Side-chain substitutions in a nanobody against a Leptospira PF08922 domain protein

The target is a PF08922 domain protein from Leptospira.

Target sequence: MNSITIQFQATVWIYPGKGGWHFLTLPIKTSKEVRTILDKMPRSWGMVPVIAQIGVTNWNTSIFPEKNSIKYVLPLKADIRKKEKITVNQKIRVSITIQF

Starting nanobody, numbered sequentially rather than by an antibody scheme: EVQLLESGGGEVQPGGSLRLSCAASGFTTDGSIMSWYRQAPGKQREWVSTINFLGATFYAESVKGRFTISRDNAKNTLYLQMSSLRAEDTAVYYCAKAPFDFDSSSPFDPRMDYWGQGTLVTVKP

Every structure and every effect on binding described here comes from computation, not from an experiment.

The first step changes the nanobody's L to Y at position 54, in CDR2, and A to I at position 98, in CDR3. The pair is predicted to be very damaging. L54 rests against the target's Y15, E66 and V73, while A98 has no consistent contact. After the change, the model cannot place the nanobody reliably. Tyrosine may be too bulky here, but either substitution could be responsible. The starting design remains the parent sequence.

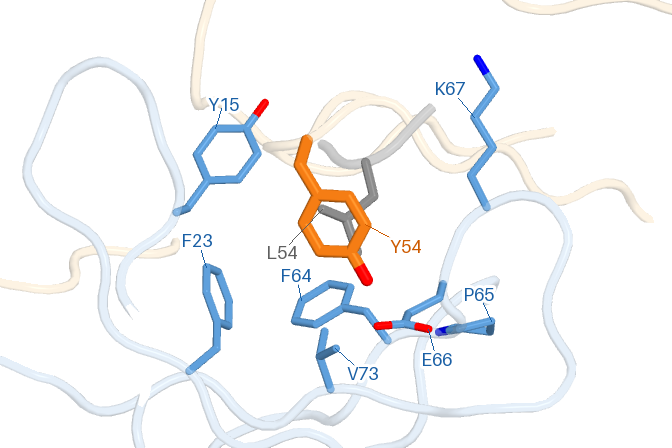
L to Y at position 54, with the old side chain in gray, the new one in orange and target residues, including Y15, E66 and V73, in blue. Throughout, dashed lines are the polar contacts of just the one model drawn; a bond that most other predictions lack is treated as absent in the text.

Next comes D to E at position 103, in CDR3, and computed binding goes up. D103 only grazes the target's W21, whereas E103 lies against target K77 and hydrogen-bonds to the backbone of A78. Glutamate's extra methylene probably supplies the reach, outweighing the like charge of nearby target D79. This variant becomes the parent sequence.

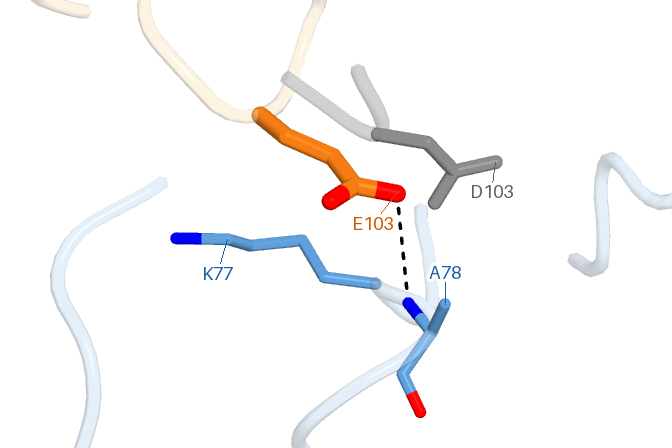
D to E at position 103 beside target K77 and A78, with the old binder laid onto the new pose.

With A to V at position 56, in CDR2, predicted binding is weaker. Alanine touches the target's P65, and valine adds E66 and K67. However, the binder's N52 and F53 lose their hydrogen bonds to target P65 and Y15, respectively. The branched side chain seems to gain contact by displacing its own loop, so alanine stays.

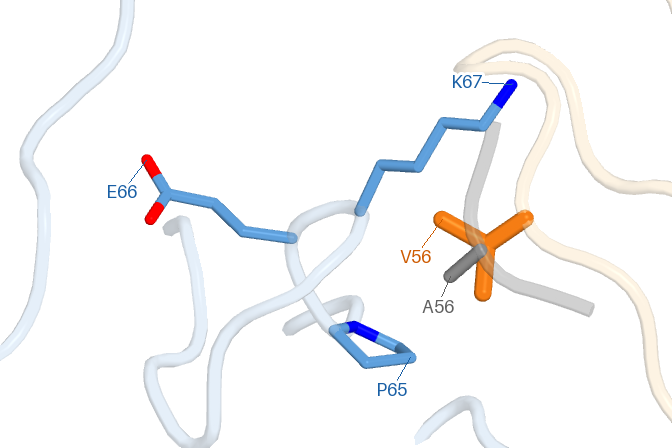
A to V at position 56, with target P65, E66 and K67.

Changing F to Y at position 58, also in CDR2, is predicted to be harmful. Both rings cover the target's W45, G46 and P65, although elsewhere the binder's P107 loses touch with target T61. The local contacts do not explain why the added hydroxyl has a cost. The parent sequence keeps F58.

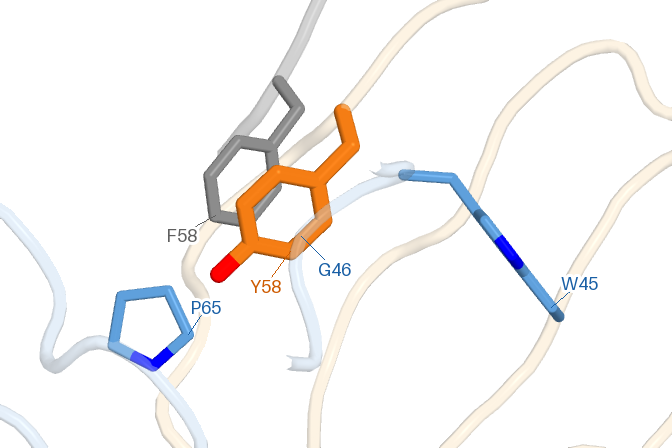
F to Y at position 58, with target W45, G46 and P65.

The next step pairs F to Y at position 53, in CDR2, with P to D at position 107, in CDR3. This variant is far less likely to bind, by the model, and is dropped. F53 nestles among the target's aromatic Y15, F23 and F64, while P107 touches target T61 and hydrogen-bonds through its backbone to S62. No dependable complex emerges with the two more polar residues, and this step cannot separate their effects.

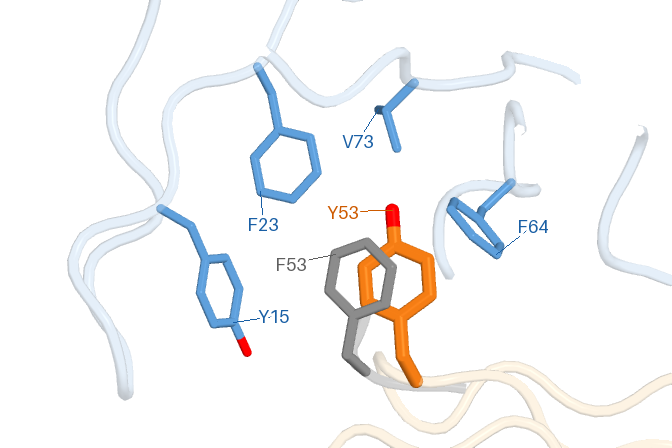
F to Y at position 53, with target Y15, F23, F64 and V73.

Together, T to V at position 50, in CDR2, and S to D at position 105, in CDR3, are predicted to be advantageous. Valine gives up threonine's hydrogen bond to the target's W45 but stays against that residue. S105 has no regular partner, whereas D105 forms a salt bridge with target K77. A more hydrophobic neighbor for the tryptophan and a new charge pair could each help, but neither is tried alone. Both enter the parent sequence.

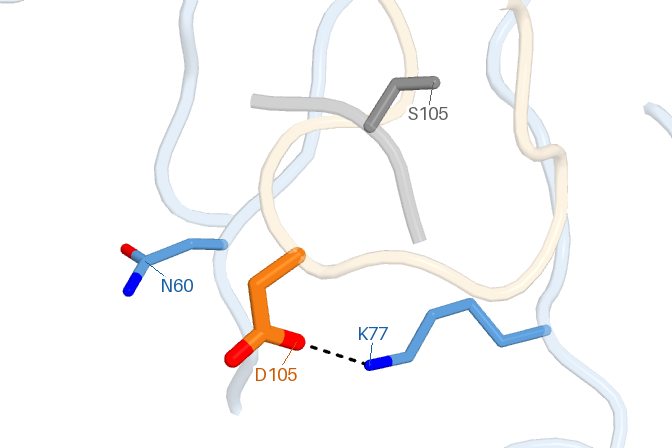
S to D at position 105 near target N60 and K77, with the old binder laid onto the new pose.

After N to W at position 52, in CDR2, computed binding goes down sharply. Asparagine hydrogen-bonds to the backbone of the target's P65. Tryptophan instead bonds to the backbone of target W45 and spreads over W45, M47, F64 and P65. The broader contact apparently cannot replace a small, well-placed polar group, and N52 is retained.

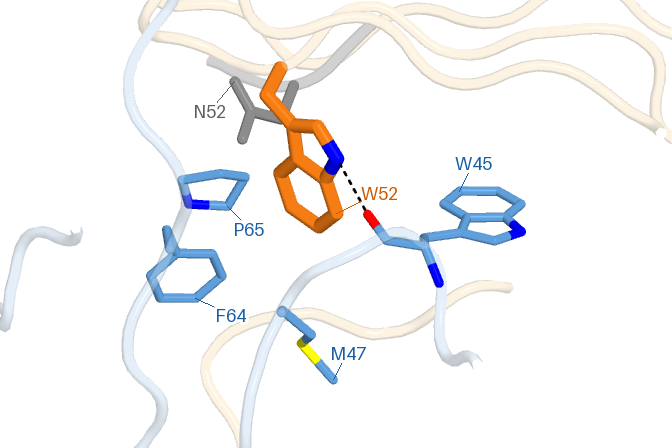
N to W at position 52, with target W45, M47, F64 and P65.

The following step is F to Y at position 100, in CDR3, and predicted binding is much stronger. F100 leans on the target's W21 and F64, yet Y100 has no lasting target contact. Meanwhile, the binder's I33 meets target F64, its F53 reaches target V73, and its D101 hydrogen-bonds to target W21. The benefit may therefore be indirect, with the more polar ring moving aside so that other residues can settle. Y100 joins the parent sequence.

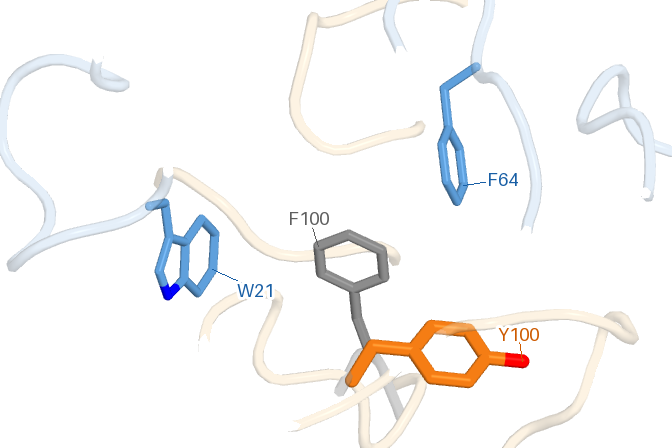
F to Y at position 100, with target W21 and F64.

Combining F to P at position 102 with M to F at position 112, both in CDR3, is predicted to be damaging. F102 contacts the target's W21, F23, F64 and P75, while proline reaches only W21 and F23. Either residue at position 112 touches target W45. The missing aromatic ring at 102 is a plausible cause, though it is not isolated here. Neither substitution is kept.

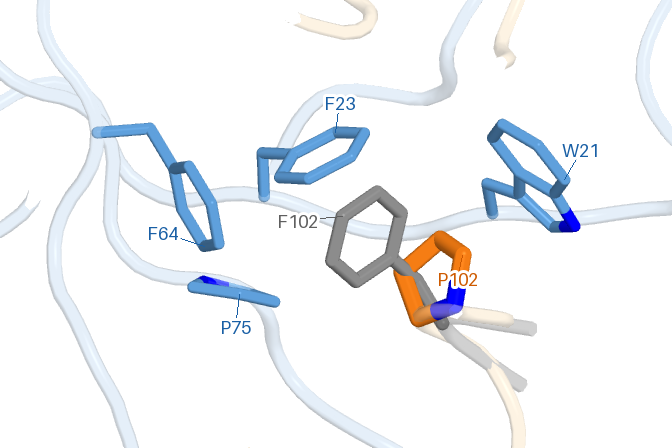
F to P at position 102, with target W21, F23, F64 and P75.

With S to K at position 106, in CDR3, the model finds the nanobody much less likely to bind. Serine fits against the target's T61 and K77 and hydrogen-bonds to the latter. Lysine keeps none of this, and the binder's backbone pairing with target S62 and A78 is lost too. A long, positive side chain probably fits poorly beside the target's own lysine, so S106 stays.

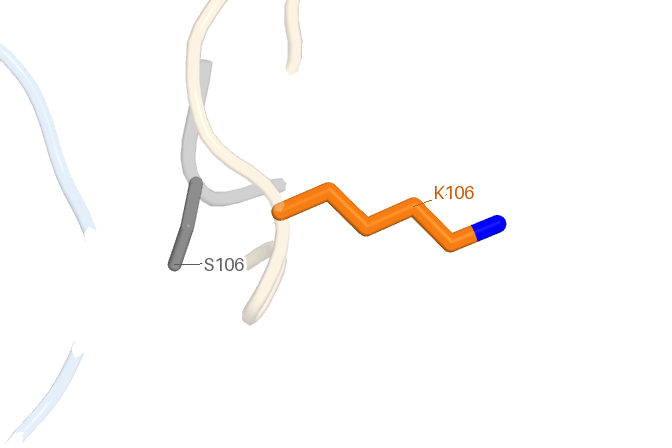
S to K at position 106, with the old binder laid onto the new pose and no target residue close enough to draw.

Another step makes G to S at position 31, in CDR1, and G to N at position 55, in CDR2. Predicted binding is far weaker. G31 skims the target's Y15, K18 and W21, and serine settles onto W21. Position 55 only brushes target K67 either way. Nearby, the binder's D30 gains a salt bridge to target K18, but hydrogen bonds to K18 and Y15 disappear. One or both glycines may permit a loop shape that other residues resist, and both are retained.

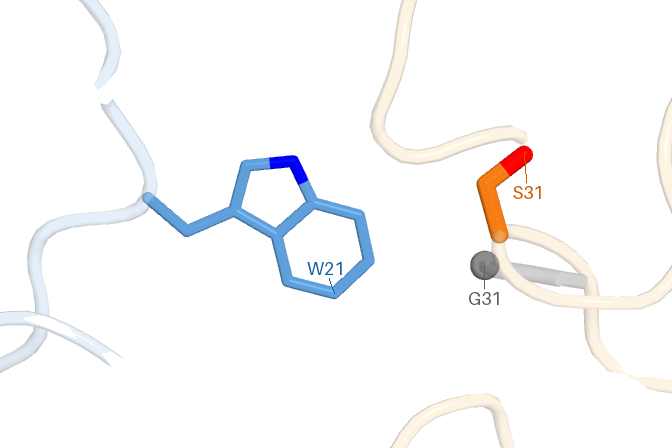
G to S at position 31 beside target W21, with the old binder laid onto the new pose.

Substituting F to R at position 58, in CDR2, is predicted to be very harmful. The ring's contacts with the target's W45, G46 and P65 vanish, and arginine puts a positive charge near target R43. Lost packing and repulsion probably both contribute. The parent sequence is unchanged.

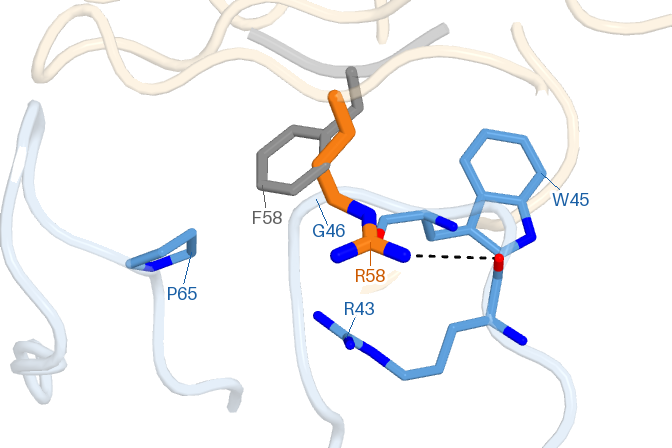
F to R at position 58, with target R43, W45, G46 and P65.

When F to P at position 102 accompanies P to G at position 110, both in CDR3, computed binding goes down. Proline at 102 again misses the target's F64 and P75. P110 sits against target W45 and M47, whereas glycine has only a glancing contact with W45. Both substitutions remove nonpolar surface, which may explain the decline, and the pair is set aside.

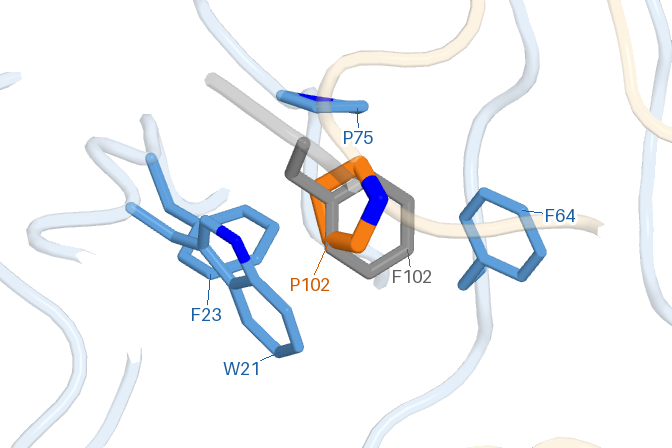
F to P at position 102, shown among target W21, F23, F64 and P75.

On its own, P to G at position 110 is predicted to be severely damaging. Proline's close fit with the target's W45 and M47 gives way to faint contact with R43 and W45, and glycine probably loosens the loop as well. The penalty is larger than for the preceding pair, a difference the contacts do not explain. P110 remains.

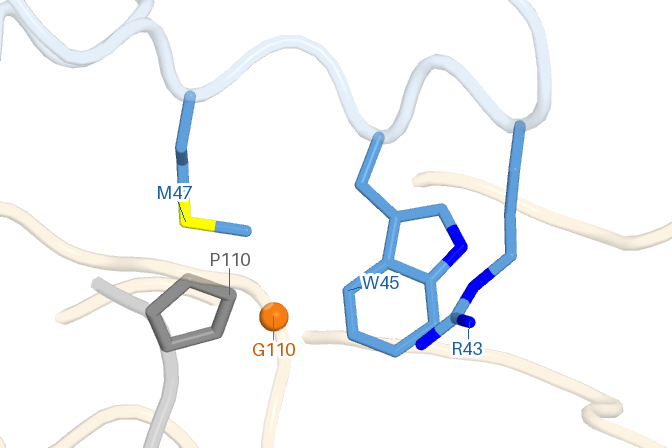
P to G at position 110, with target R43, W45 and M47.

Next, F to Y at position 53 is made alone, and predicted binding is much weaker. F53 lies among the target's Y15, F23, F64 and V73, with its backbone hydrogen-bonded to Y15. With tyrosine, the model finds no trustworthy arrangement, suggesting that this hydrophobic patch cannot accommodate the hydroxyl. This substitution could by itself account for the earlier result with D107, and it is discarded.

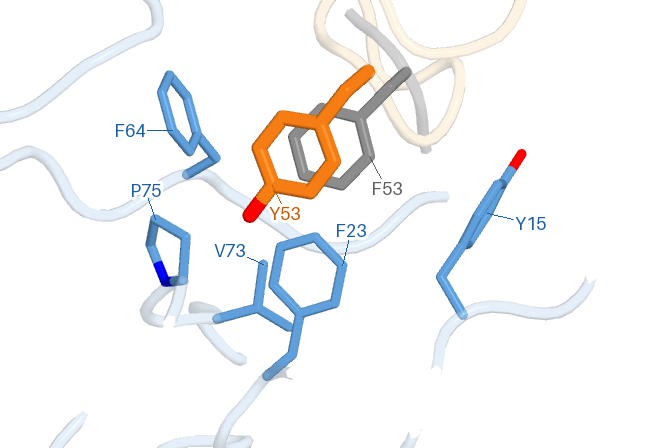
F to Y at position 53, with target Y15, F23, F64, V73 and P75.

Changing P to H at position 107, in CDR3, sends computed binding steeply down. P107 pairs its backbone with the target's strand at S62 and touches target F64. Histidine scarcely reaches S62, and the neighboring binder residue S106 loses target T61. Proline's constrained backbone likely holds this segment in position, and it stays in the parent sequence.

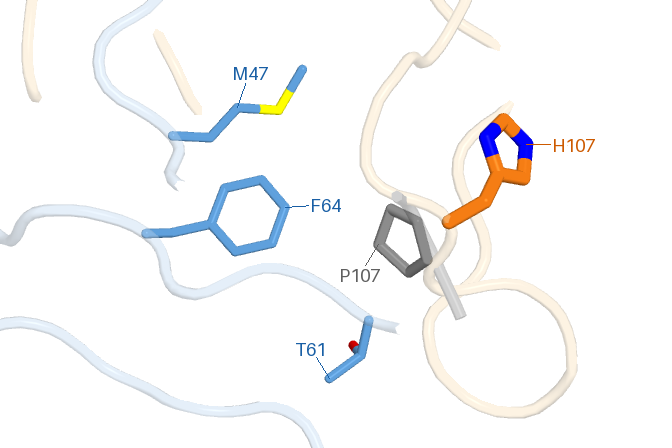
P to H at position 107, with target M47, T61 and F64.

With S to G at position 106, the nanobody is less likely to bind, by the model. Serine's packing and its hydrogen bond to the target's K77 are lost, leaving only marginal contact with target N60 and T61. The cost is smaller than with lysine, perhaps because glycine adds neither bulk nor charge. Serine is kept.

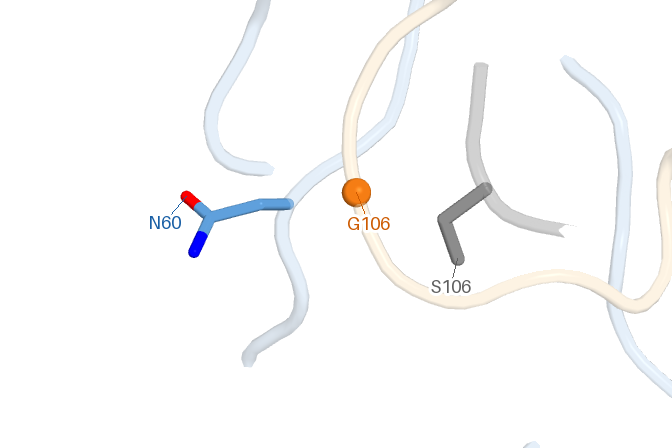
S to G at position 106 near target N60, with the old binder laid onto the new pose.

Back in CDR2, F to L at position 58 is predicted to be highly damaging and is not adopted. Leucine loses the target's W45 and hardly reaches G46 and P65, while the binder's framework residue W47 also parts from target W45. Hydrophobicity alone seems insufficient. Tyrosine costs less here than leucine or arginine, which points to a need for a flat aromatic ring.

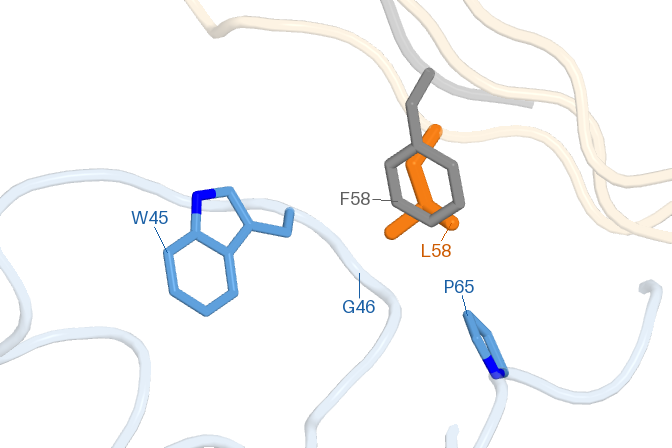
F to L at position 58, with target W45, G46 and P65.

The best design overall carries T to V at position 50, F to Y at position 100, D to E at position 103 and S to D at position 105. Its predicted binding is much stronger than that of the starting nanobody, and its interface is modelled with confidence.

Final sequence: EVQLLESGGGEVQPGGSLRLSCAASGFTTDGSIMSWYRQAPGKQREWVSVINFLGATFYAESVKGRFTISRDNAKNTLYLQMSSLRAEDTAVYYCAKAPYDFESDSPFDPRMDYWGQGTLVTVKP

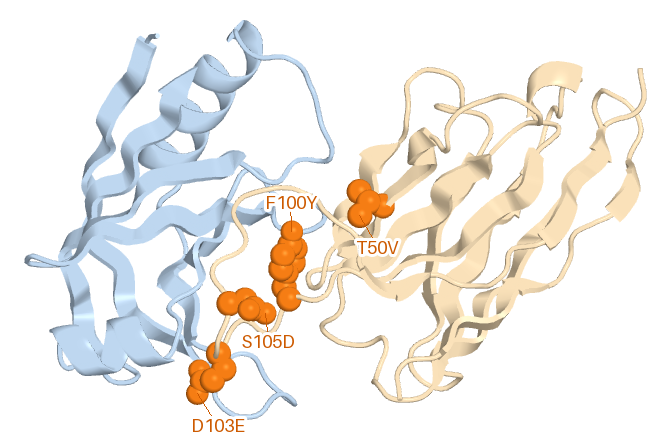
The whole final complex, with the target in pale blue, the binder in pale orange and the side chains that differ from the start as orange spheres.

Against this target, the predictions favor phenylalanine on the hydrophobic patches: binder F53 against target Y15, F23, F64 and V73, and binder F58 against target W45, G46 and P65. The same probably holds for binder F102 near target W21 and P75, though it is only changed in pairs. They also favor prolines at 107 and 110, beside target S62 and W45, and small hydrogen-bonding side chains at 52 and 106, facing target P65 and K77.

Acidic residues appear to suit the region around the target's K77 and R81. Binder E103 forms a salt bridge with R81 in the final model, while D105 is supported only together with V50, and its bridge to K77 does not persist there. At position 100, tyrosine is preferred despite having no steady contact of its own. The predictions argue against hydroxyls on the rings at 53 and 58, positive charge at 58 or 106, added bulk at 52 or 56, glycine at 106 or 110, and replacing the glycines at 31 and 55 together.